The target was a bacterial methionyl-tRNA formyltransferase.

Target sequence: MTRIVFMGTPDFSVPVLRRIIDDGYEVIGVVTQPDRPVGRKKVLTPPPVKVEALKQGIPVYQPEKIRQKEEMEKILSLNPDLIITAAFGQILPKEILDAPKHGCINVHASLLPELRGGAPI

Starting minibinder sequence: MSEEEKREELLRILVAALVEMGMFFGKPNPKDLSPEEKTRLADELFRDISRAVEVNLGVTFDEEDLKRLFREDLEEYFKRNQ

Folding the sequences together gives this model.
């Protein structure tokens, strides 16, 4: 069974994560941005992808900087076969990009210009 | 797992992901779409998906196989959201 690490943050990445799980793929970890203060009241708010991952019972990783050795080693220790990114929001180091034997898939909104009106990110 | 089986799995995952993300991004409620609007949406999304498959996987896939997989995936999406 292909062991997937999913990396994503905003609300539009949630349907992607949910679909992968619903299709029966093994998501062994979710990587997302740290909780951030949101709104005028600065309420510490989990990213939408974290909320979905917790609902599904999937381990969540929230590196402040994924390029830091300790953070990178946590992700590498999962031994993913495939990494799927959907608007995670940090640049992945080469060590992570090269680790999965099936490579990395980037599902970025910039790949959908016809539907989004050509707003690359 | 063979290289071909790996590529087919990655293709299925990528198509599914792009359908979900594409449909999130501001098309009207799918159940309110006329058949003609669904056809236009499908055409627009397929162009985006074809490009995204080439960018991510670096391999030319049979266009008819990709189109069939996409149509099946999109049909299932509309069923879920009726």
């Amino acid at each position: 069974m292909t062991r997937i690490v999913f990396m994503g943050t905003p609300d539009f990445s949630v349907p992607v994560l949910r679909r992968i799980i619903d299709d029966g793929y093994e998501v062994i970890g979710v990587v997302t941005q740290p909780d951030r203060p949101v709104g005028r009241k600065k309420v510490l708010t989990p990213p939408p992808v974290k909320v979905e991952a917790l609902k599904q019972g999937i381990p969540v990783y929230q590196p402040e900087k994924i390029r830091q050795k300790e953070e990178m080693e946590k992700i590498l220790s999962l031994n993913p076969d495939l990494i799927i990114t959907a608007a995670f929001g940090q640049i992945l180091p080469k060590e992570i990009l090269d680790a999965p034997k099936h490579g990395c898939i980037n599902v970025h909104a910039s790949l959908l210009p016809e539907l989004r009106g050509g707003a690359p990110i | 797992m063979s290289e071909e089986e790996k590529r087919e799995e990655l293709l299925r995952i990528l198509v599914a992901a792009l359908v979900e993300m594409g449909m999130f991004f501001g098309k009207p409620n799918p159940k309110d779409l006329s058949p003609e609007e669904k056809t236009r949406l499908a055409d627009e999304l397929f162009r985006d998906i074809s490009r995204a498959v080439e960018v991510n996987l670096g391999v030319t896939f049979d266009e008819e196989d990709l189109k069939r997989l996409f149509r099946e995936d999109l049909e299932e999406y509309f069923k879920r959201n009726q």

All structures and mutational effects described here came from computational predictions of the complex, not from measurements.

The L10I mutant, altered in the binder's first helix, was predicted to bind about as well as the starting design. Leucine had packed against target L82 and I105, whereas isoleucine touched H102 and I105. One hydrophobic side chain apparently substituted for the other, and the starting design was retained.

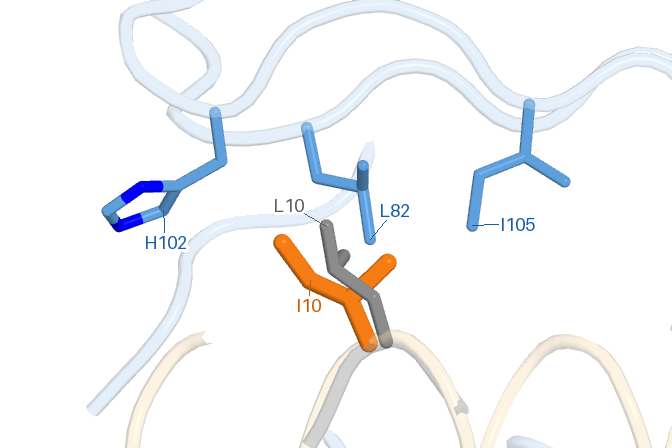
L10I beside target L82, H102 and I105, with the old side chain in gray, the new one in orange and target residues in blue. Each close-up shows one of several predicted models, with close polar atoms joined by dashes; the text counts only contacts that most of the models share.

Together, G26L in helix 1 and L41I in helix 2 were predicted to improve binding. Position 26 had no steady contact with the target before or after, and I41 gave up the packing of L41 against target L115, so the contacts did not explain the gain. Replacing a flexible glycine can steady a helix, but neither mutation was tested alone. This mutant became the best design so far.

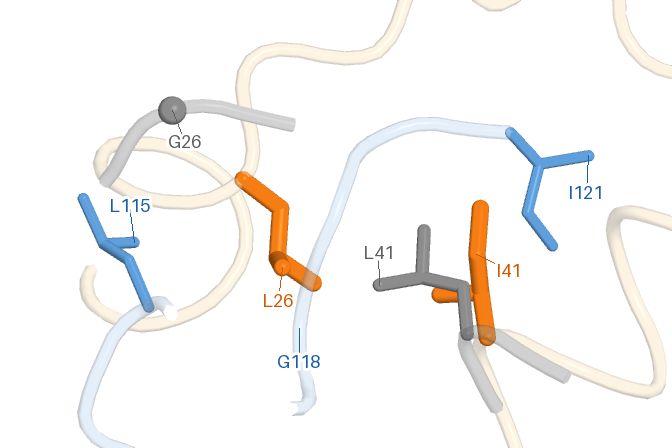
G26L and L41I, shown with target L115, G118 and I121.

R80Q, in helix 3, was predicted to weaken binding. The arginine had packed against target R19 despite their like charges, while glutamine made no steady contact. The lost packing may have outweighed any relief from repulsion in this setting, and R80 was kept.

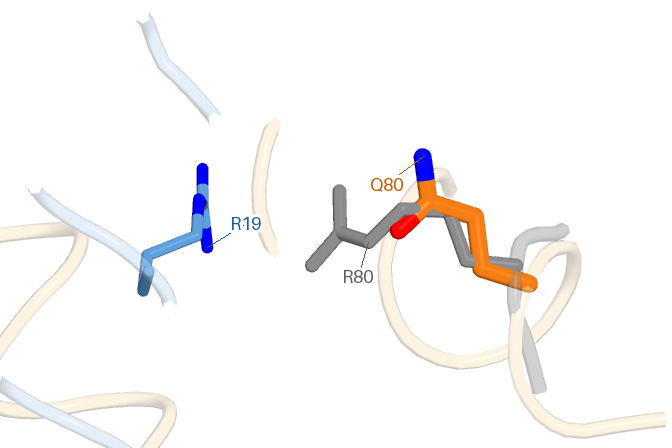
R80Q, shown with target R19.

Combining K6M and D48M left predicted binding essentially unchanged. In helix 1, methionine packed on target H102 as lysine had. In helix 2, position 48 moved from target L112 to L111 and L115, while binder E9 switched its hydrogen bond from target T2 to Y25 and binder A17 gained contact with target V16. These rearrangements brought no net benefit and were not adopted.

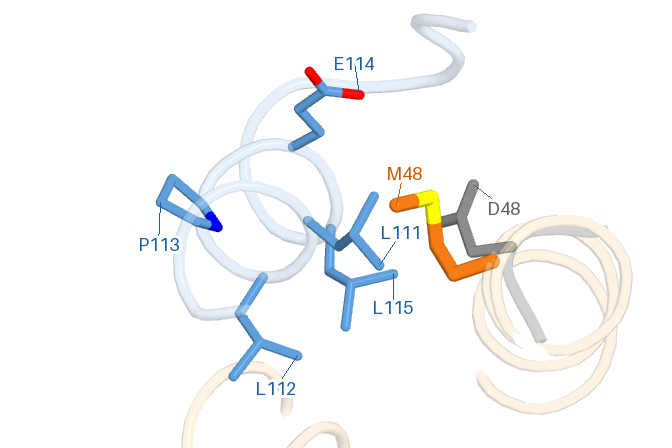
D48M beside target residues L111 through L115.

The D48L/R80W mutant was predicted to bind much more weakly. L48 packed on target L111, E114 and L115 instead of L112, and W80 lost the contact with target R19 without finding another. The earlier R80Q result cast suspicion on the tryptophan, although the leucine could also have contributed. Both mutations were discarded.

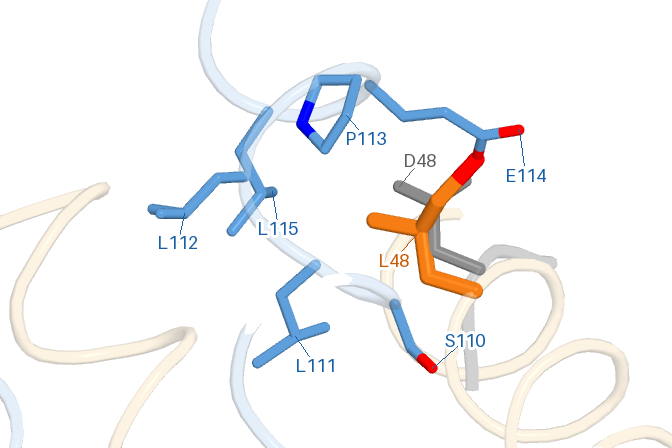
D48L beside target residues S110 through L115.

L14M and F25E, both in helix 1, were predicted to destabilize the complex severely. M14 still packed on target I105, but E25 only grazed target F12, where phenylalanine had packed on both F12 and A109. Binder K6, L10 and A17 also lost contacts with target H102, I105 and V107, respectively. Placing a charge against a nonpolar patch was a plausible cause, though its effect could not be separated from that of L14M. Neither was kept.

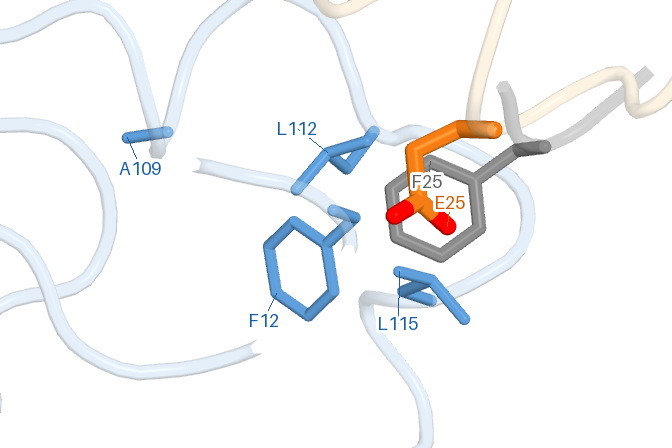
F25E, shown with target F12, A109, L112 and L115.

With G22E in helix 1, predicted binding stayed about the same. Glycine had scarcely reached target L112, whereas glutamate packed on A109 and hydrogen-bonded to the backbone of S110. Binder M21 gained contact with target A86, but binder N56 lost its packing on target N106. The gains and losses may have canceled, and the best design so far stood.

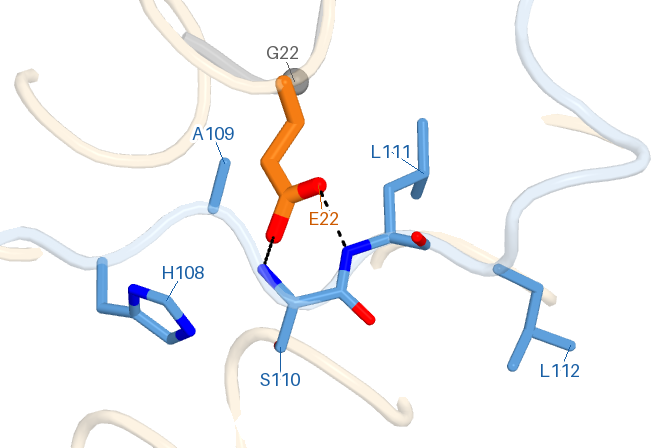
G22E beside target residues H108 through L112.

Pairing L10I with F24Y in helix 1 also made little difference to predicted binding. I10 retained only target H102 from leucine's contacts with L82, H102 and I105. Y24 preserved the ring's packing on target D11, F12 and P15 and added a hydrogen bond to D11, while binder R51 gained contact with target P113. The pair was not carried forward.

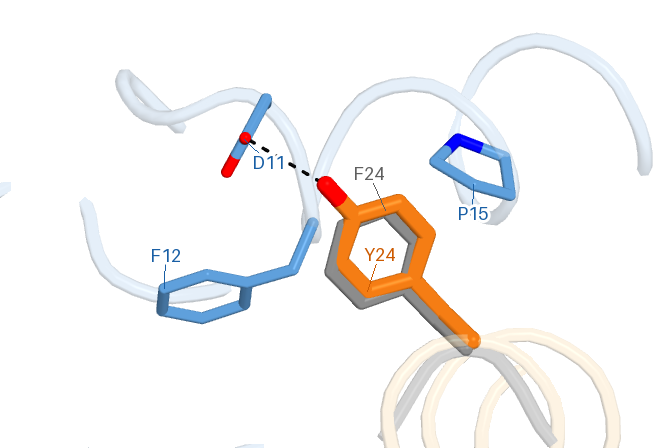
F24Y beside target D11, F12 and P15.

The mutant carrying I13S in helix 1 and E37P in helix 2 was predicted to bind far worse. I13 had packed on target Y25, and E37 had made no steady contact. The mutant could not be placed reliably on the target, so its new contacts were unknown. Serine removes hydrophobic bulk and proline tends to break helices, so either could have been responsible, and both were rejected.

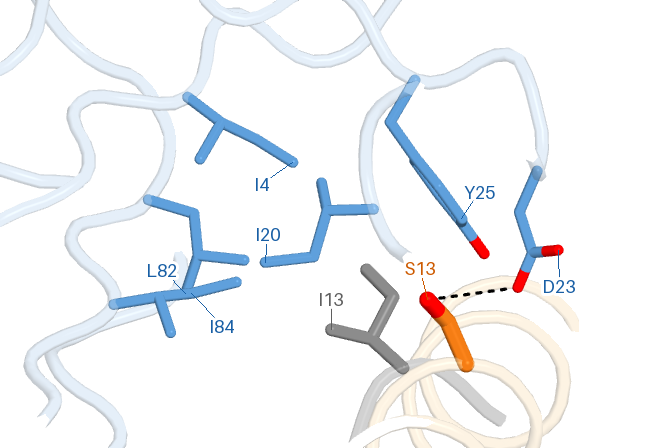
I13S, shown with target I4, I20, D23, Y25, L82 and I84.

F24Y alone had no appreciable effect on predicted binding and was set aside. Tyrosine again kept the packing on target D11, F12 and P15 and hydrogen-bonded to D11. Such a bond may yield little because both partners must give up interactions with water to form it.

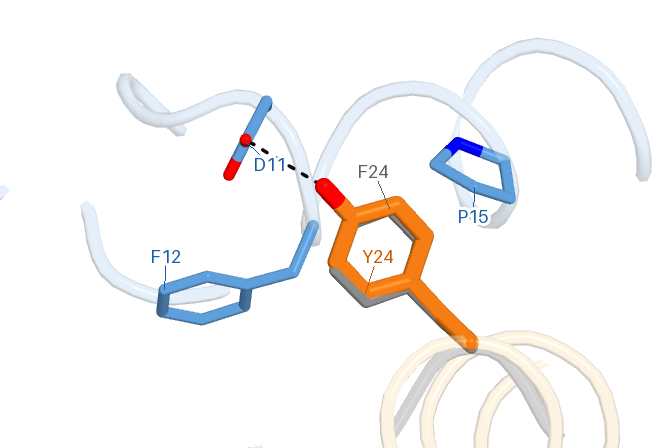
F24Y with target D11, F12 and P15.

G22E combined with D73E in helix 3 was predicted to stabilize the complex. Where glycine had barely reached the target, E22 hydrogen-bonded to the backbone of S110. E73 kept the aspartate's salt bridge with target R19 and added a backbone hydrogen bond with that residue, despite lying near the like charge of target D23. Binder M21 gained packing on target A86, and binder E76 on R19. Because G22E alone had been neutral, the gain probably required the longer acid at position 73, by itself or in cooperation with E22. This mutant became the best design so far.

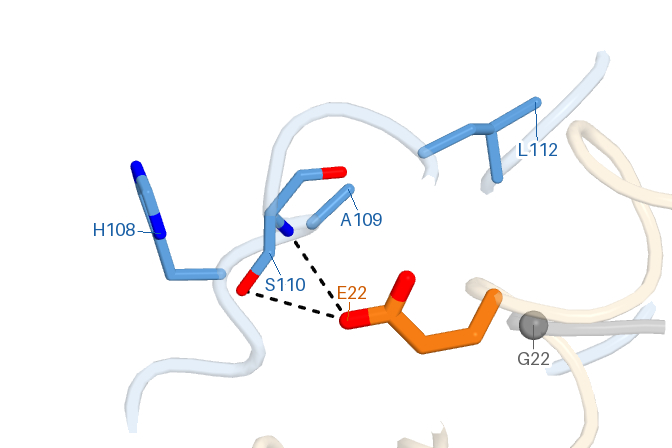
G22E beside target H108, A109, S110 and L112.

In this new background, F24Y was predicted to bind no better and no worse. Tyrosine added packing on target P15 and a hydrogen bond to D11 to the existing contacts with D11 and F12, while binder R80 lost its packing on target R19. The hydroxyl again seemed merely tolerated, and F24 stayed.

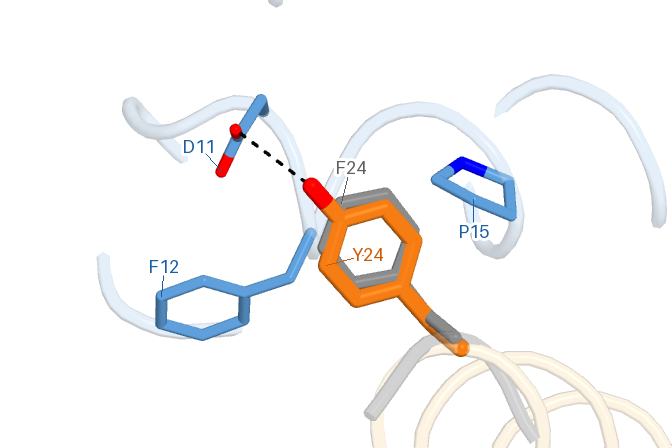
F24Y next to target D11, F12 and P15.

Introducing E20Q in helix 1 with Y77R in helix 3 was predicted to impair binding greatly. Q20 still packed on target P15 and R19 but lost the contact with V16 and the salt bridge with R19. R77 put a positive charge near that same arginine, which tyrosine had only brushed. Binder L10, E22 and F25 lost contacts with target H102, S110 and A109, respectively, although F25 gained one with R116. Both mutations made the surroundings of R19 less negative, a likely reason for the outcome, and neither was retained.

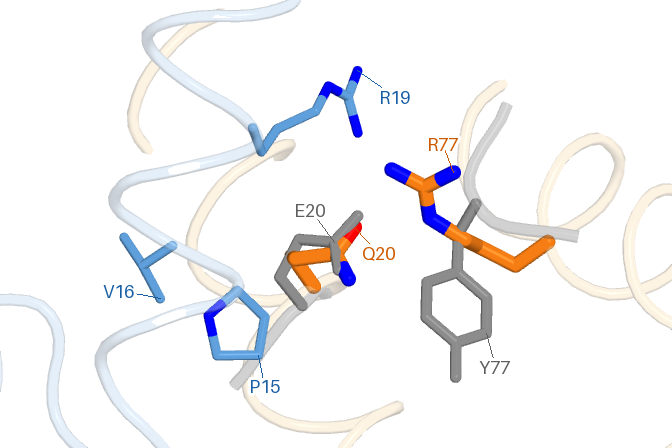
E20Q and Y77R, shown with target P15, V16 and R19.

The N56E mutant, altered in helix 2, was predicted to bind more tightly. Like asparagine, glutamate packed on target I105 and hydrogen-bonded to the backbone of N106, but it also packed against N106. Its extra length may have given a better fit along this target strand. Although binder R80 lost its packing on target R19, the mutant became the best design so far.

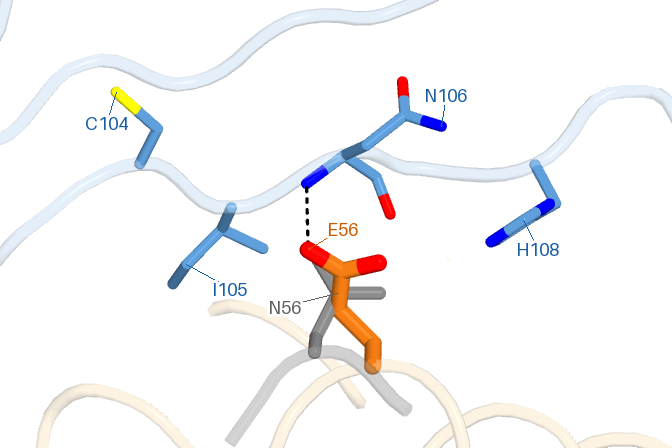
N56E beside target C104, I105, N106 and H108.

K6Q together with F24L, both in helix 1, was predicted to bind worse. Q6 barely reached target H102, on which lysine had packed. L24 touched target F12 and P15 rather than D11 and F12, and binder I41 gained contact with target L115. The shorter side chain at position 6 or the missing ring at position 24 could have accounted for the decline, and both mutations were dropped.

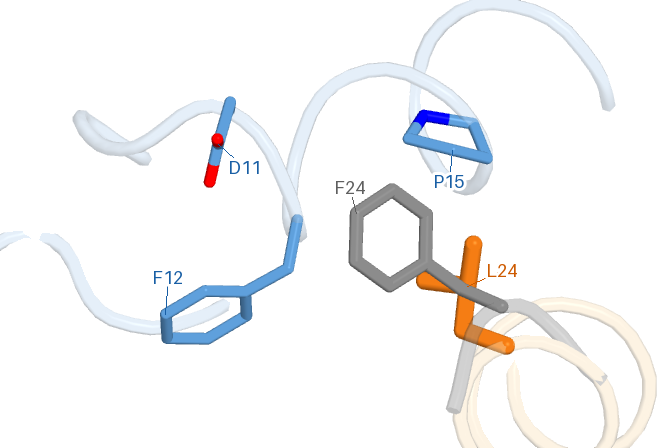
F24L beside target D11, F12 and P15.

The L10I/R80Q mutant was predicted to bind about as well as the best design so far and was not adopted. I10 traded target L82 for H102 and kept I105. R80 had lain near target R19, packed on D22, hydrogen-bonded to its backbone and formed a salt bridge with D23, whereas Q80 only grazed these residues. The contacts did not explain why this loss was tolerated when R80Q had earlier been unfavorable, but the value of R80 appeared to depend on the rest of the sequence.

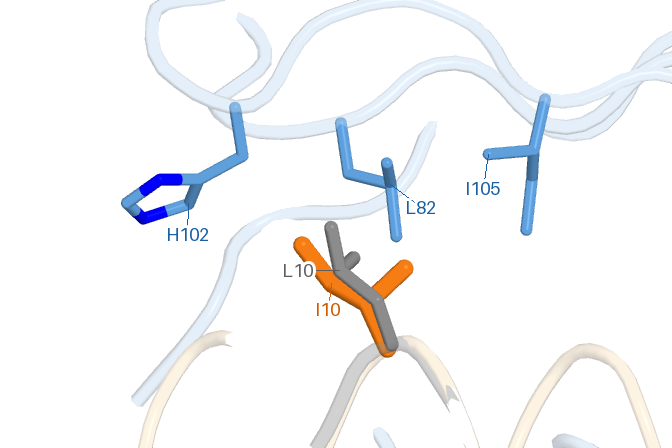
L10I with target L82, H102 and I105.

K27G, in a binder loop, left predicted binding much as it was. Neither lysine nor glycine made steady contact with the target, consistent with a position outside the interface, and K27 remained.

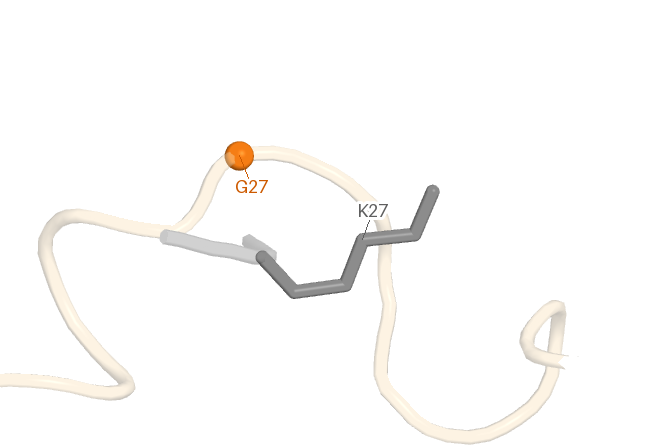
K27G, with the old binder laid onto the new pose and no target residue close enough to be drawn.

The best design overall carried G22E, G26L, L41I, N56E and D73E. It was predicted to bind far better than the starting design, with a confidently modelled interface.

Final sequence: MSEEEKREELLRILVAALVEMEMFFLKPNPKDLSPEEKTRIADELFRDISRAVEVELGVTFDEEDLKRLFREELEEYFKRNQ

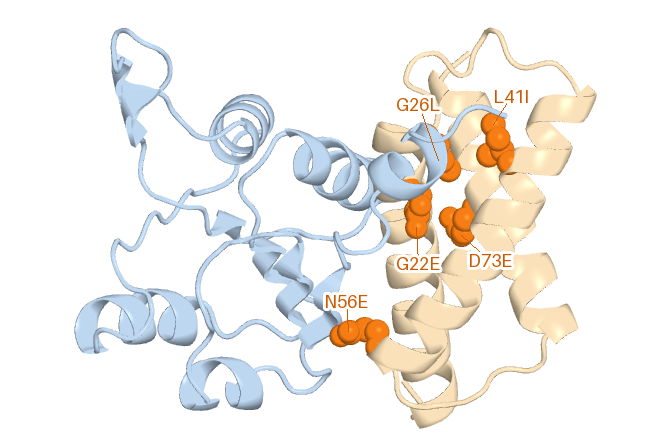
The whole final complex, with the target in pale blue, the binder in pale orange and side chains that differ from the start as orange spheres.

For this target, the predictions favored a binder whose first helix presented a largely hydrophobic face. Binder L10, L14, A17 and L18 covered target L82, I105 and V107, I13 met target Y25, and M21 reached among target F12, V16, A86 and V107 through A109. Aromatic rings at positions 24 and 25 lay against target F12. Isoleucine at 10 and tyrosine at 24 were tolerated without predicted benefit.

Around this face, the predictions favored glutamates: E20 and E73 paired with target R19, E56 lay along target I105 and the N106 backbone, and E22, neutral when added alone, ended up paired with target R116. Long side chains at positions 6 and 80 maintained peripheral contacts, though R80 was not always needed. The changes to avoid, all inferred from double mutants, were polar or charged replacements at hydrophobic positions 13 and 25, loss of the ring at 24, tryptophan at 80, proline within helix 2, and removal of negative or addition of positive charge near target R19.